Substitutions in an antibody Fv modelled against a 4Fe-4S binding protein

The target is a 4Fe-4S binding protein, with the sequence: MGTWSTAKPVLKGKCTFCLFCWVFCPEGAISQDEANRKVTFNFEDCKGCGICVRECPTKAIEMVEVEGGR

The starting Fv, with its heavy chain (HC) and light chain (LC) each numbered sequentially, is: VH: QVQLVQSGAEVKKPGASVKVSCKVSGYTITNLIIHWVRQAPGKGLEWMGGFNARTRLAIYAQKFQGRVTMTEDTSTDTAYMELSSLRSEDTAVYYCATTDLSSSSLVAMDPWGRGTLVTVSS VL: QSALTQPPSASGSPGQSVTISCTGTSSDIGGHDYVSWYQQHPGKAPKLMIYEVSKRASGVPDRFSGSKSGNTASLTVSGLQAEDEADYYCSSADYIIASIVFGTGTKVTVL

A model of the two together, with the target as the first chain:
């Protein structure tokens, strides 16, 4: 059985480090990069729900397809 | 329907702390952001912070950073807000309000608790 | 900015319309569509009326409508009824100060 594509968040725009996505992620899959004042995503913990995209006020986060092998 | 039942009114002296509770029924607290919003008598609404009950992460408004703690007890579906080092200007009605992560945006708070009056006087 | 600016009061006769402004900055109202409106009767908790600028919350009659242009959001209440007499607050998210912000409030009186 092959794998299927899943959508995962990536930072495509300017993050203002407001941390709304970080606090609202239901899986705790977002981390703070304080040195660069941006957020990062743990794809292993992320379930692809898209809440972070919806809640980003600058629309800096986009969902992209991440394909597994096979 | 989600219903929010808050703890009763409190009278505190300056320098004390207060812990207000917000019991959630009719829905699991772990699908909600719990906001805390206060309103001084005759004044407007002031957001204090938001708490993700699933991950237990919180974001606090800068004005309250260091004085406010937001927590929960999943076994009782109850959220808590504790405000320390109370001053007379902290006299207000304290509301809990929710955002449903599955259907709403961050500034769409529905429903609200009925509020808890905290009076700080010497 | 810690608060969005609203007129302190507005009034109209039954059946008329009132429009309440809510002015912020490019970091809140002007920057995105996270704008909500709340109604608060005396002694009661706020009630969500409008979210995402113009979407009505469940059970809110269609005589309540919202819009925005630039840094200013507007709530229009048409066909005024006595029960519409209340305080109204706008709200947005400010992505620079990392906060949900409320407007200063508008008391609507039905004459």
């Amino acid at each position: 059985m092959g794998t299927w594509s899943t959508a995962k968040p990536v930072l495509k725009g300017k993050c203002t480090f407001c941390l709304f996505c970080w606090v609202f992620c239901p899986e705790g899959a977002i981390s703070q990069d304080e040195a660069n004042r941006k957020v990062t995503f743990n794809f292993e913990d992320c379930k692809g729900c898209g809440i972070c995209v919806r809640e980003c006020p600058t629309k800096a986060i986009e969902m992209v397809e991440v394909e597994g092998g096979r | 329907q989600v219903q929010l039942v808050q703890s009763g009114a409190e009278v505190k002296k300056p320098g004390a702390s207060v812990k207000v509770s917000c019991k959630v029924s009719g829905y699991t607290i772990t699908n909600l952001i719990i906001h805390w919003v206060r309103q001084a008598p005759g004044k407007g609404l002031e957001w204090m912070g938001g708490f993700n009950a699933r991950t237990r992460l919180a974001i606090y408004a800068q004005k309250f950073q260091g004085r406010v703690t937001m927590t929960e007890d999943t076994s009782t579906d109850t959220a808590y807000m504790e405000l320390s080092s109370l001053r007379s200007e902290d006299t207000a009605v304290y509301y809990c309000a929710t955002t449903d992560l599955s259907s709403s945006s961050l500034v769409a708070m529905d429903p609200w608790g009925r509020g808890t009056l905290v009076t700080v006087s010497s | 900015q810690s608060a969005l600016t609203q007129p302190p009061s507005a009034s109209g006769s039954p059946g008329q319309s009132v429009t309440i402004s809510c002015t912020g900055t490019s970091s809140d109202i002007g920057g995105h569509d996270y704008v909500s409106w709340y109604q608060q009767h005396p002694g009661k908790a706020p009630k969500l009326m409008i979210y995402e600028v113009s979407k009505r919350a469940s059970g809110v009659p269609d005589r309540f409508s919202g819009s925005k242009s630039g840094n200013t959001a507007s709530l229009t209440v048409s066909g005024l009824q006595a029960e519409d007499e209340a305080d109204y607050y706008c709200s947005s998210a400010d992505y620079i100060i990392a906060s949900i912000v409320f407007g200063t409030g508008t008391k609507v009186t039905v004459l």

All structures and changes in binding described here are computed predictions, not measurements.

The first mutant carries LC A98S in CDR-L3, where the alanine rests against target C18. The modelled interface is essentially unchanged, and the starting design remains the reference. The serine keeps the contact and adds a hydrogen bond to the C18 backbone, which may only repay the cost of taking a hydroxyl out of water.

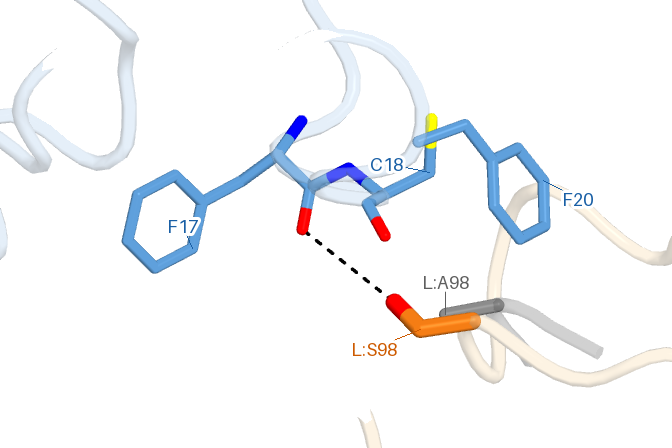
LC A98S near target F17, C18 and F20, with the old side chain in gray, the new one in orange and target residues in blue. These views use one predicted model apiece and draw its polar contacts as dashes; the text goes by what most predictions agree on, which may be fewer bonds.

HC V107F replaces a CDR-H3 valine that has no steady contact with the target. The mutant is predicted to bind more tightly and becomes the reference. The phenylalanine reaches target F20, F24 and E55, and HC L106 also comes to lie against E55. HC R54 loses its salt bridge to target E27, and HC L101 loses its packing with target F24 and its backbone hydrogen bond to target R54. Filling the space beside the target's aromatic rings apparently outweighs these losses.

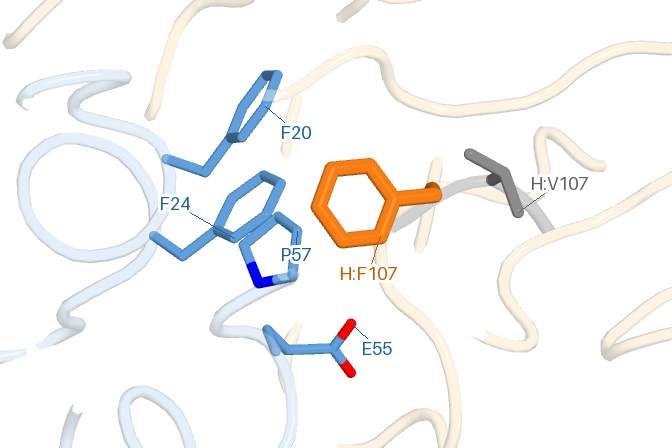
HC V107F with target F20, F24, E55 and P57.

In CDR-L1, LC H32L exchanges a histidine that lies against target P57. The modelled interaction gets weaker. Leucine still touches the proline, but LC Y34 loses its packing with target E55 and P57, and the backbone of HC S104 no longer bonds to target R54. The flat histidine ring may help seat these neighbours in a way that a branched side chain cannot.

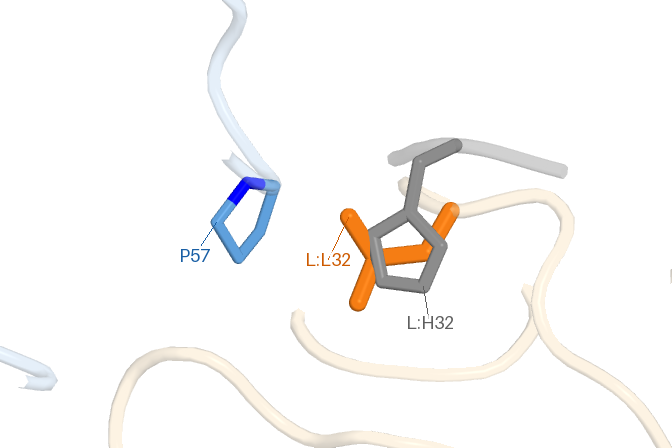
LC H32L beside target P57.

HC I33H alters a CDR-H1 isoleucine in contact with target F24. The predicted effect is negative. The histidine touches both target V23 and F24, and the salt bridge between HC R54 and target E27 returns, so lost contacts do not account for the result. A polar ring is probably a poorer partner than isoleucine for this hydrophobic part of the helix.

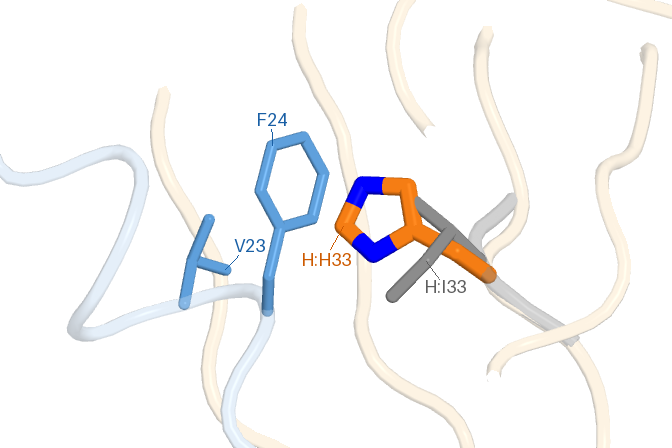
HC I33H with target V23 and F24.

The substitution HC S104D falls in CDR-H3, at a serine whose backbone hydrogen bonds to target R54. The modelled interface improves, and the mutant, which also carries HC V107F, takes over as the reference. The backbone bond persists, while LC Y34 gains packing with target C56 and a hydrogen bond to its backbone. A negative charge near the arginine is plausibly favorable, although the aspartate forms no salt bridge in the model.

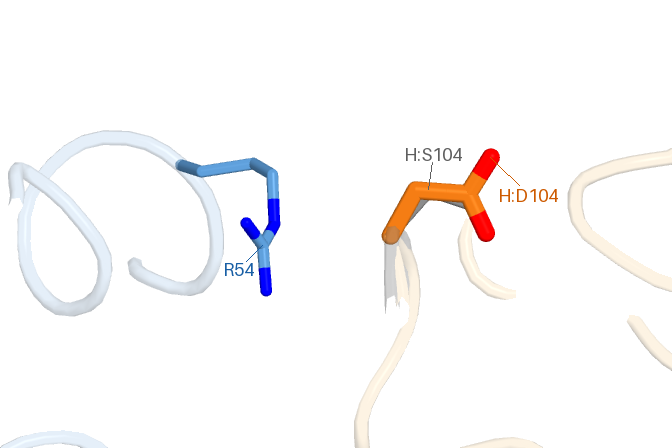
HC S104D next to target R54.

HC T55N changes a CDR-H2 threonine that sits against target P26. This mutant is predicted to bind worse. The asparagine gives up the proline contact and hydrogen bonds to the backbone of target V23 and C25, while HC N52 switches its bond from C25 to the F24 backbone. The asparagines seem to compete for the same stretch of backbone, so nonpolar packing is traded for little net gain.

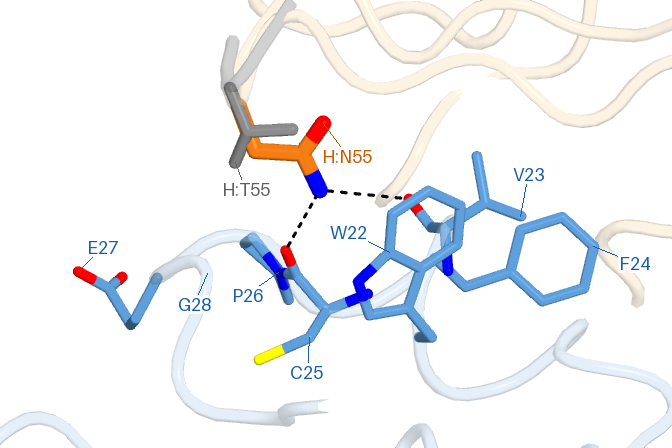
HC T55N alongside the target segment from W22 to G28.

In the same loop, HC N52L replaces the asparagine that hydrogen bonds to the backbone of target V23 and C25 and leans on V23. The modelled interface deteriorates sharply. The Fv can no longer be placed on the target with confidence, so no new contacts can be assigned. Leucine is similar in size but its side chain cannot form hydrogen bonds, which suggests that these bonds anchor CDR-H2.

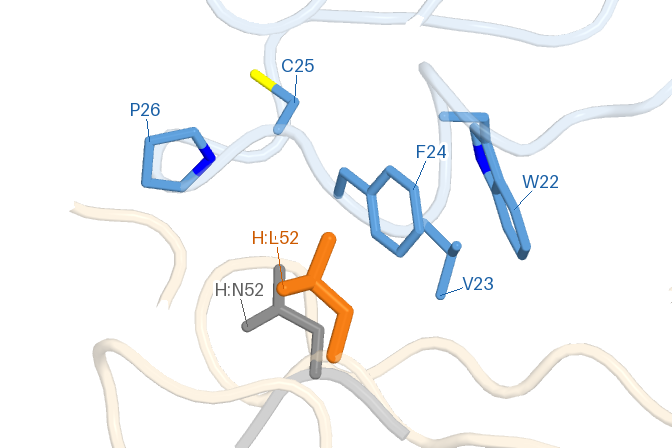
HC N52L laid onto the earlier design's pose, with target W22 to P26.

HC L106F enlarges a CDR-H3 leucine that contacts target F24 and E55 and bonds to E55 through its own backbone. The mutant is predicted to bind much more weakly. Of these interactions, phenylalanine keeps only the packing with E55. The backbones of HC S103 and D104 also lose their bonds to target R54, and HC F107 loses contact with E55. The ring is probably too bulky for this site and displaces the surrounding loop.

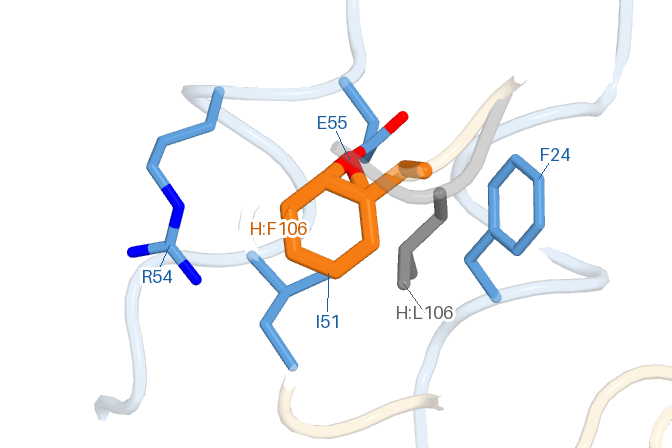
HC L106F among target F24, I51, R54 and E55.

HC L101Q concerns another CDR-H3 leucine, which in the reference only grazes target F24, P26 and I51. The modelled interaction gets weaker. Glutamine stays in faint contact with P26 and I51, and HC R54 gains a hydrogen bond to the P26 backbone, but LC Y34 loses its hold on target C56. Even loosely packed, the position faces nonpolar residues, which likely suit an amide poorly.

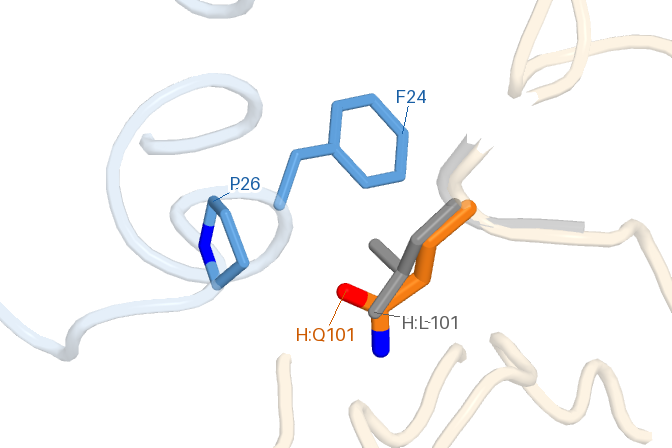
HC L101Q near target F24 and P26.

With HC I59Y, tyrosine replaces a CDR-H2 isoleucine nestled against target L19, F20 and V23. The predicted effect is strongly negative. The tyrosine keeps those partners, extends to target C18 and W22 and hydrogen bonds to the C18 backbone, while LC Y34 loses its packing with target C56. The broader footprint does not explain the result, though the large ring may force the Fv into a less favorable position.

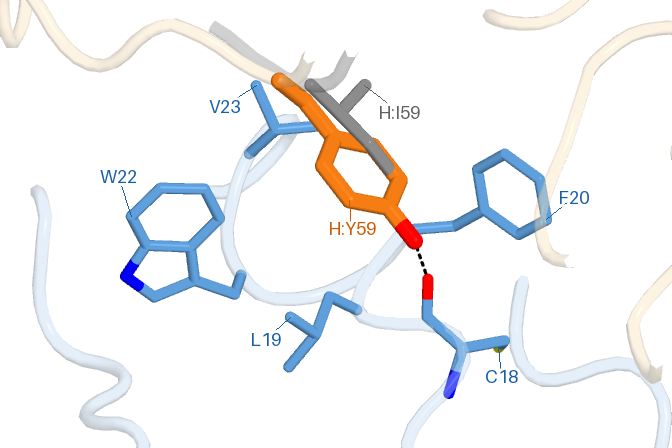
HC I59Y with target C18, L19, F20, W22 and V23.

LC Y95H modifies a CDR-L3 tyrosine that lies against target T16, C18, P57 and T58, with its backbone bonded to T16. The mutant is predicted to bind better and becomes the reference, retaining HC S104D and V107F. Histidine preserves all these contacts and adds a side-chain hydrogen bond to T16. The gain could come from that bond, or simply from fitting a smaller residue between the target's loops.

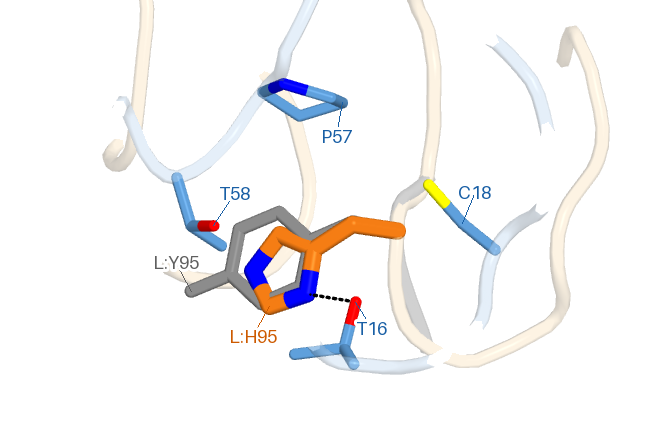
LC Y95H with target T16, C18, P57 and T58.

LC H95A then trims this histidine, with its hydrogen bond to target T16 and its packing with T16, C18, P57 and T58, down to a methyl group. Predicted binding stays about the same, and the reference keeps histidine. Alanine retains only the backbone bond to T16 and the contact with P57. The histidine's additional contacts therefore appear to contribute little, and its advantage over tyrosine more likely reflects reduced bulk.

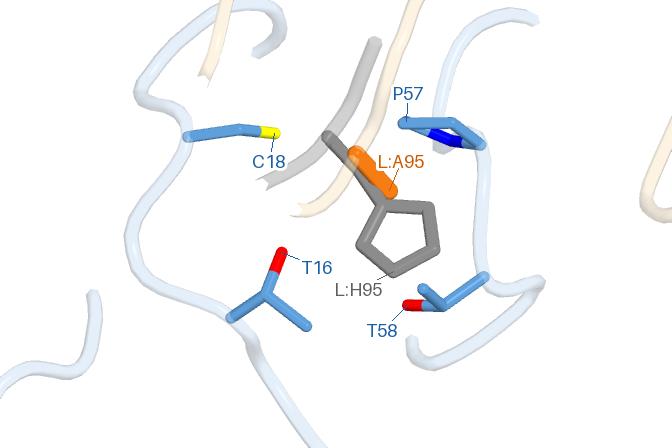
LC H95A with target T16, C18, P57 and T58.

HC A58V acts on a CDR-H2 alanine that makes only glancing contact with target W22 and V23. The modelled interface deteriorates markedly. Valine is just as peripheral, and the salt bridge from HC R54 to target E27 reappears, but LC Y34 loses its interactions with target C56 and a hydrogen bond to target K59. The local contacts offer no explanation; the branched side chain may disturb CDR-H2 and shift the Fv as a whole.

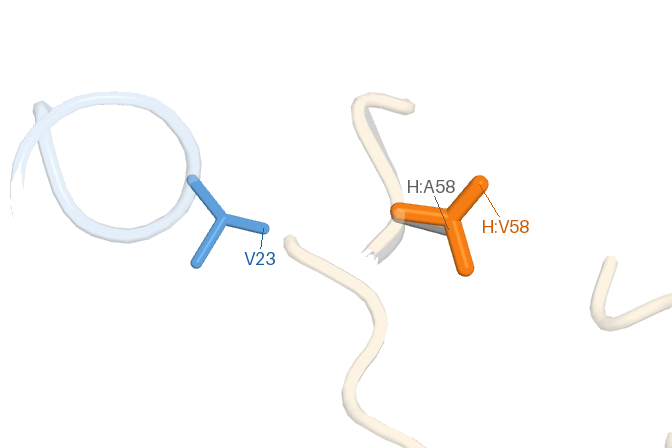
HC A58V near target V23.

HC R54D reverses the charge of a CDR-H2 arginine that rests on target P26. The mutant is predicted to bind far worse. The short aspartate hardly reaches the proline, and no contacts change elsewhere. It also brings a negative charge close to target E27, so repulsion probably adds to the lost packing, even though the reference has no steady salt bridge there.

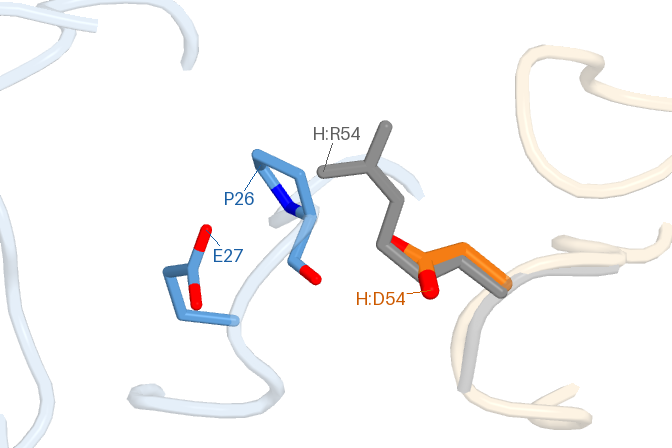
HC R54D with target P26 and E27.

In CDR-H3, HC S103I replaces a serine whose backbone hydrogen bonds to target R54. The modelled interaction gets much weaker. The bond disappears, the isoleucine only brushes the arginine, and LC Y34 loses its contacts with target C56 and P57. Since the lost bond belongs to the backbone, the bulky, branched side chain probably acts by changing the shape of the loop.

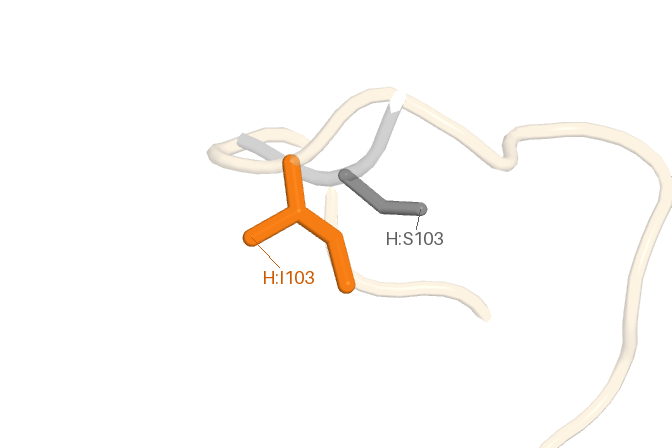
HC S103I, with no target residue close enough to be drawn.

HC G50S adds a side chain to a CDR-H2 glycine that is in marginal contact with target V23. The predicted effect is neutral, and the substitution is not carried forward. Serine is equally distant from V23, and the only loss is the packing of LC H95 with target C18. There seems to be room for a small side chain, but nothing for it to engage.

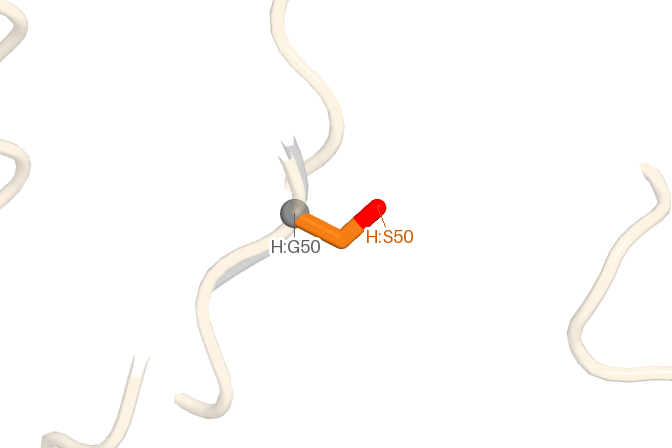
HC G50S, with no target residue near enough to be shown.

LC I96L swaps a CDR-L3 isoleucine that has no lasting contact with the target for its isomer. The mutant is predicted to bind more weakly. Leucine makes no steady contact either, and the adjacent LC H95 loses its packing with target C18. That loss also occurs in mutants with a neutral outcome, so the contacts leave this result unexplained; an effect on the conformation of CDR-L3 is possible.

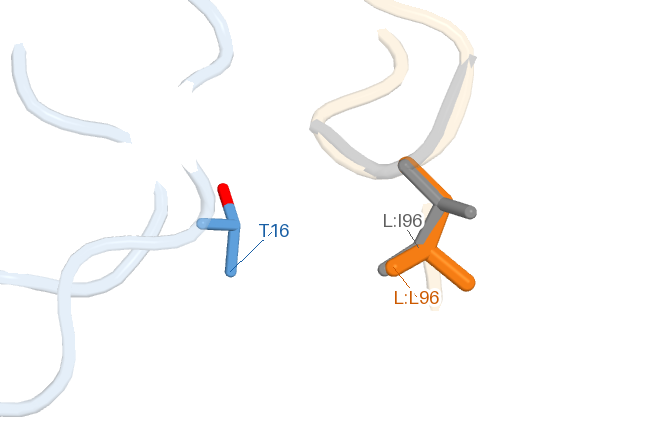
LC I96L near target T16.

HC L101W places tryptophan at the leucine that skims target F24, P26 and I51. The modelled interaction is about as strong as before, and the reference is unchanged. The indole settles against P26 and I51 and hydrogen bonds to the F24 backbone. HC R54 regains its salt bridge to target E27, while LC Y34 loses its bond to target K59. Taken with the glutamine mutant, this suggests that the position prefers a hydrophobic residue but does not reward extra size.

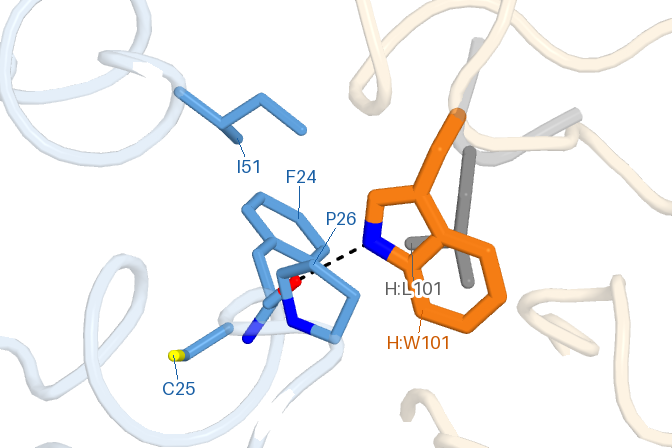
HC L101W with target F24, C25, P26 and I51.

The best design overall combines HC S104D, HC V107F and LC Y95H. It has a confidently modelled interface and is predicted to bind much more tightly than the starting Fv. Its sequence is: VH: QVQLVQSGAEVKKPGASVKVSCKVSGYTITNLIIHWVRQAPGKGLEWMGGFNARTRLAIYAQKFQGRVTMTEDTSTDTAYMELSSLRSEDTAVYYCATTDLSSDSLFAMDPWGRGTLVTVSS VL: QSALTQPPSASGSPGQSVTISCTGTSSDIGGHDYVSWYQQHPGKAPKLMIYEVSKRASGVPDRFSGSKSGNTASLTVSGLQAEDEADYYCSSADHIIASIVFGTGTKVTVL

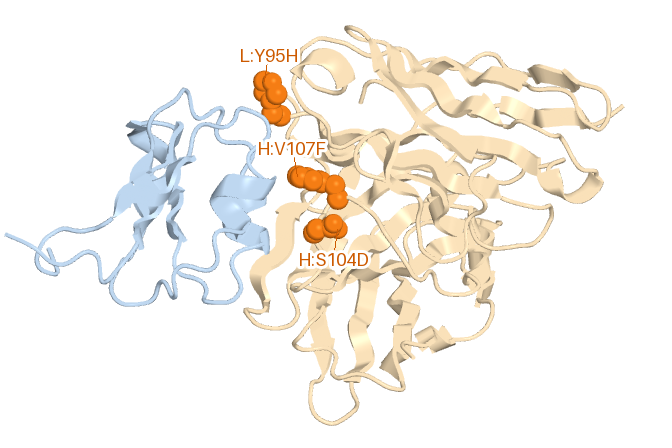
The whole final complex, with the target in pale blue, the binder in pale orange and the side chains that differ from the start as orange spheres.

The predictions favor a binder that covers the target's hydrophobic patch at L19, F20, V23 and F24 with closely matched side chains: phenylalanine at HC 107, leucine at HC 106 and isoleucine at HC 33 and 59. Aromatic bulk helps at HC 107, where valine falls short of the target, but is strongly disfavored at HC 59 and 106, which are already in close contact. A hydrophobic residue is also preferred at HC 101.

Around this patch, the predictions favor asparagine at HC 52 to bond to the backbone of target V23 and C25, and threonine at HC 55 and arginine at HC 54 against target P26. They also favor serine at HC 103 and aspartate at HC 104, whose backbones engage target R54. On the light chain, histidine suits LC 32 beside target P57, and histidine or alanine suits LC 95 beside target T16. LC Y34, though never substituted, loses contacts along target E55 to K59 in many of the mutants predicted to bind worse.

The changes to avoid, on these predictions, are a negative charge near target E27, polar residues against the hydrophobic patch, loss of the hydrogen bonds from HC N52, and branched side chains at HC 58 and 103. Residues with little or no target contact, such as HC A58 and LC I96, are not necessarily free to vary, and an added hydrogen bond or a wider footprint does not by itself improve the modelled interface.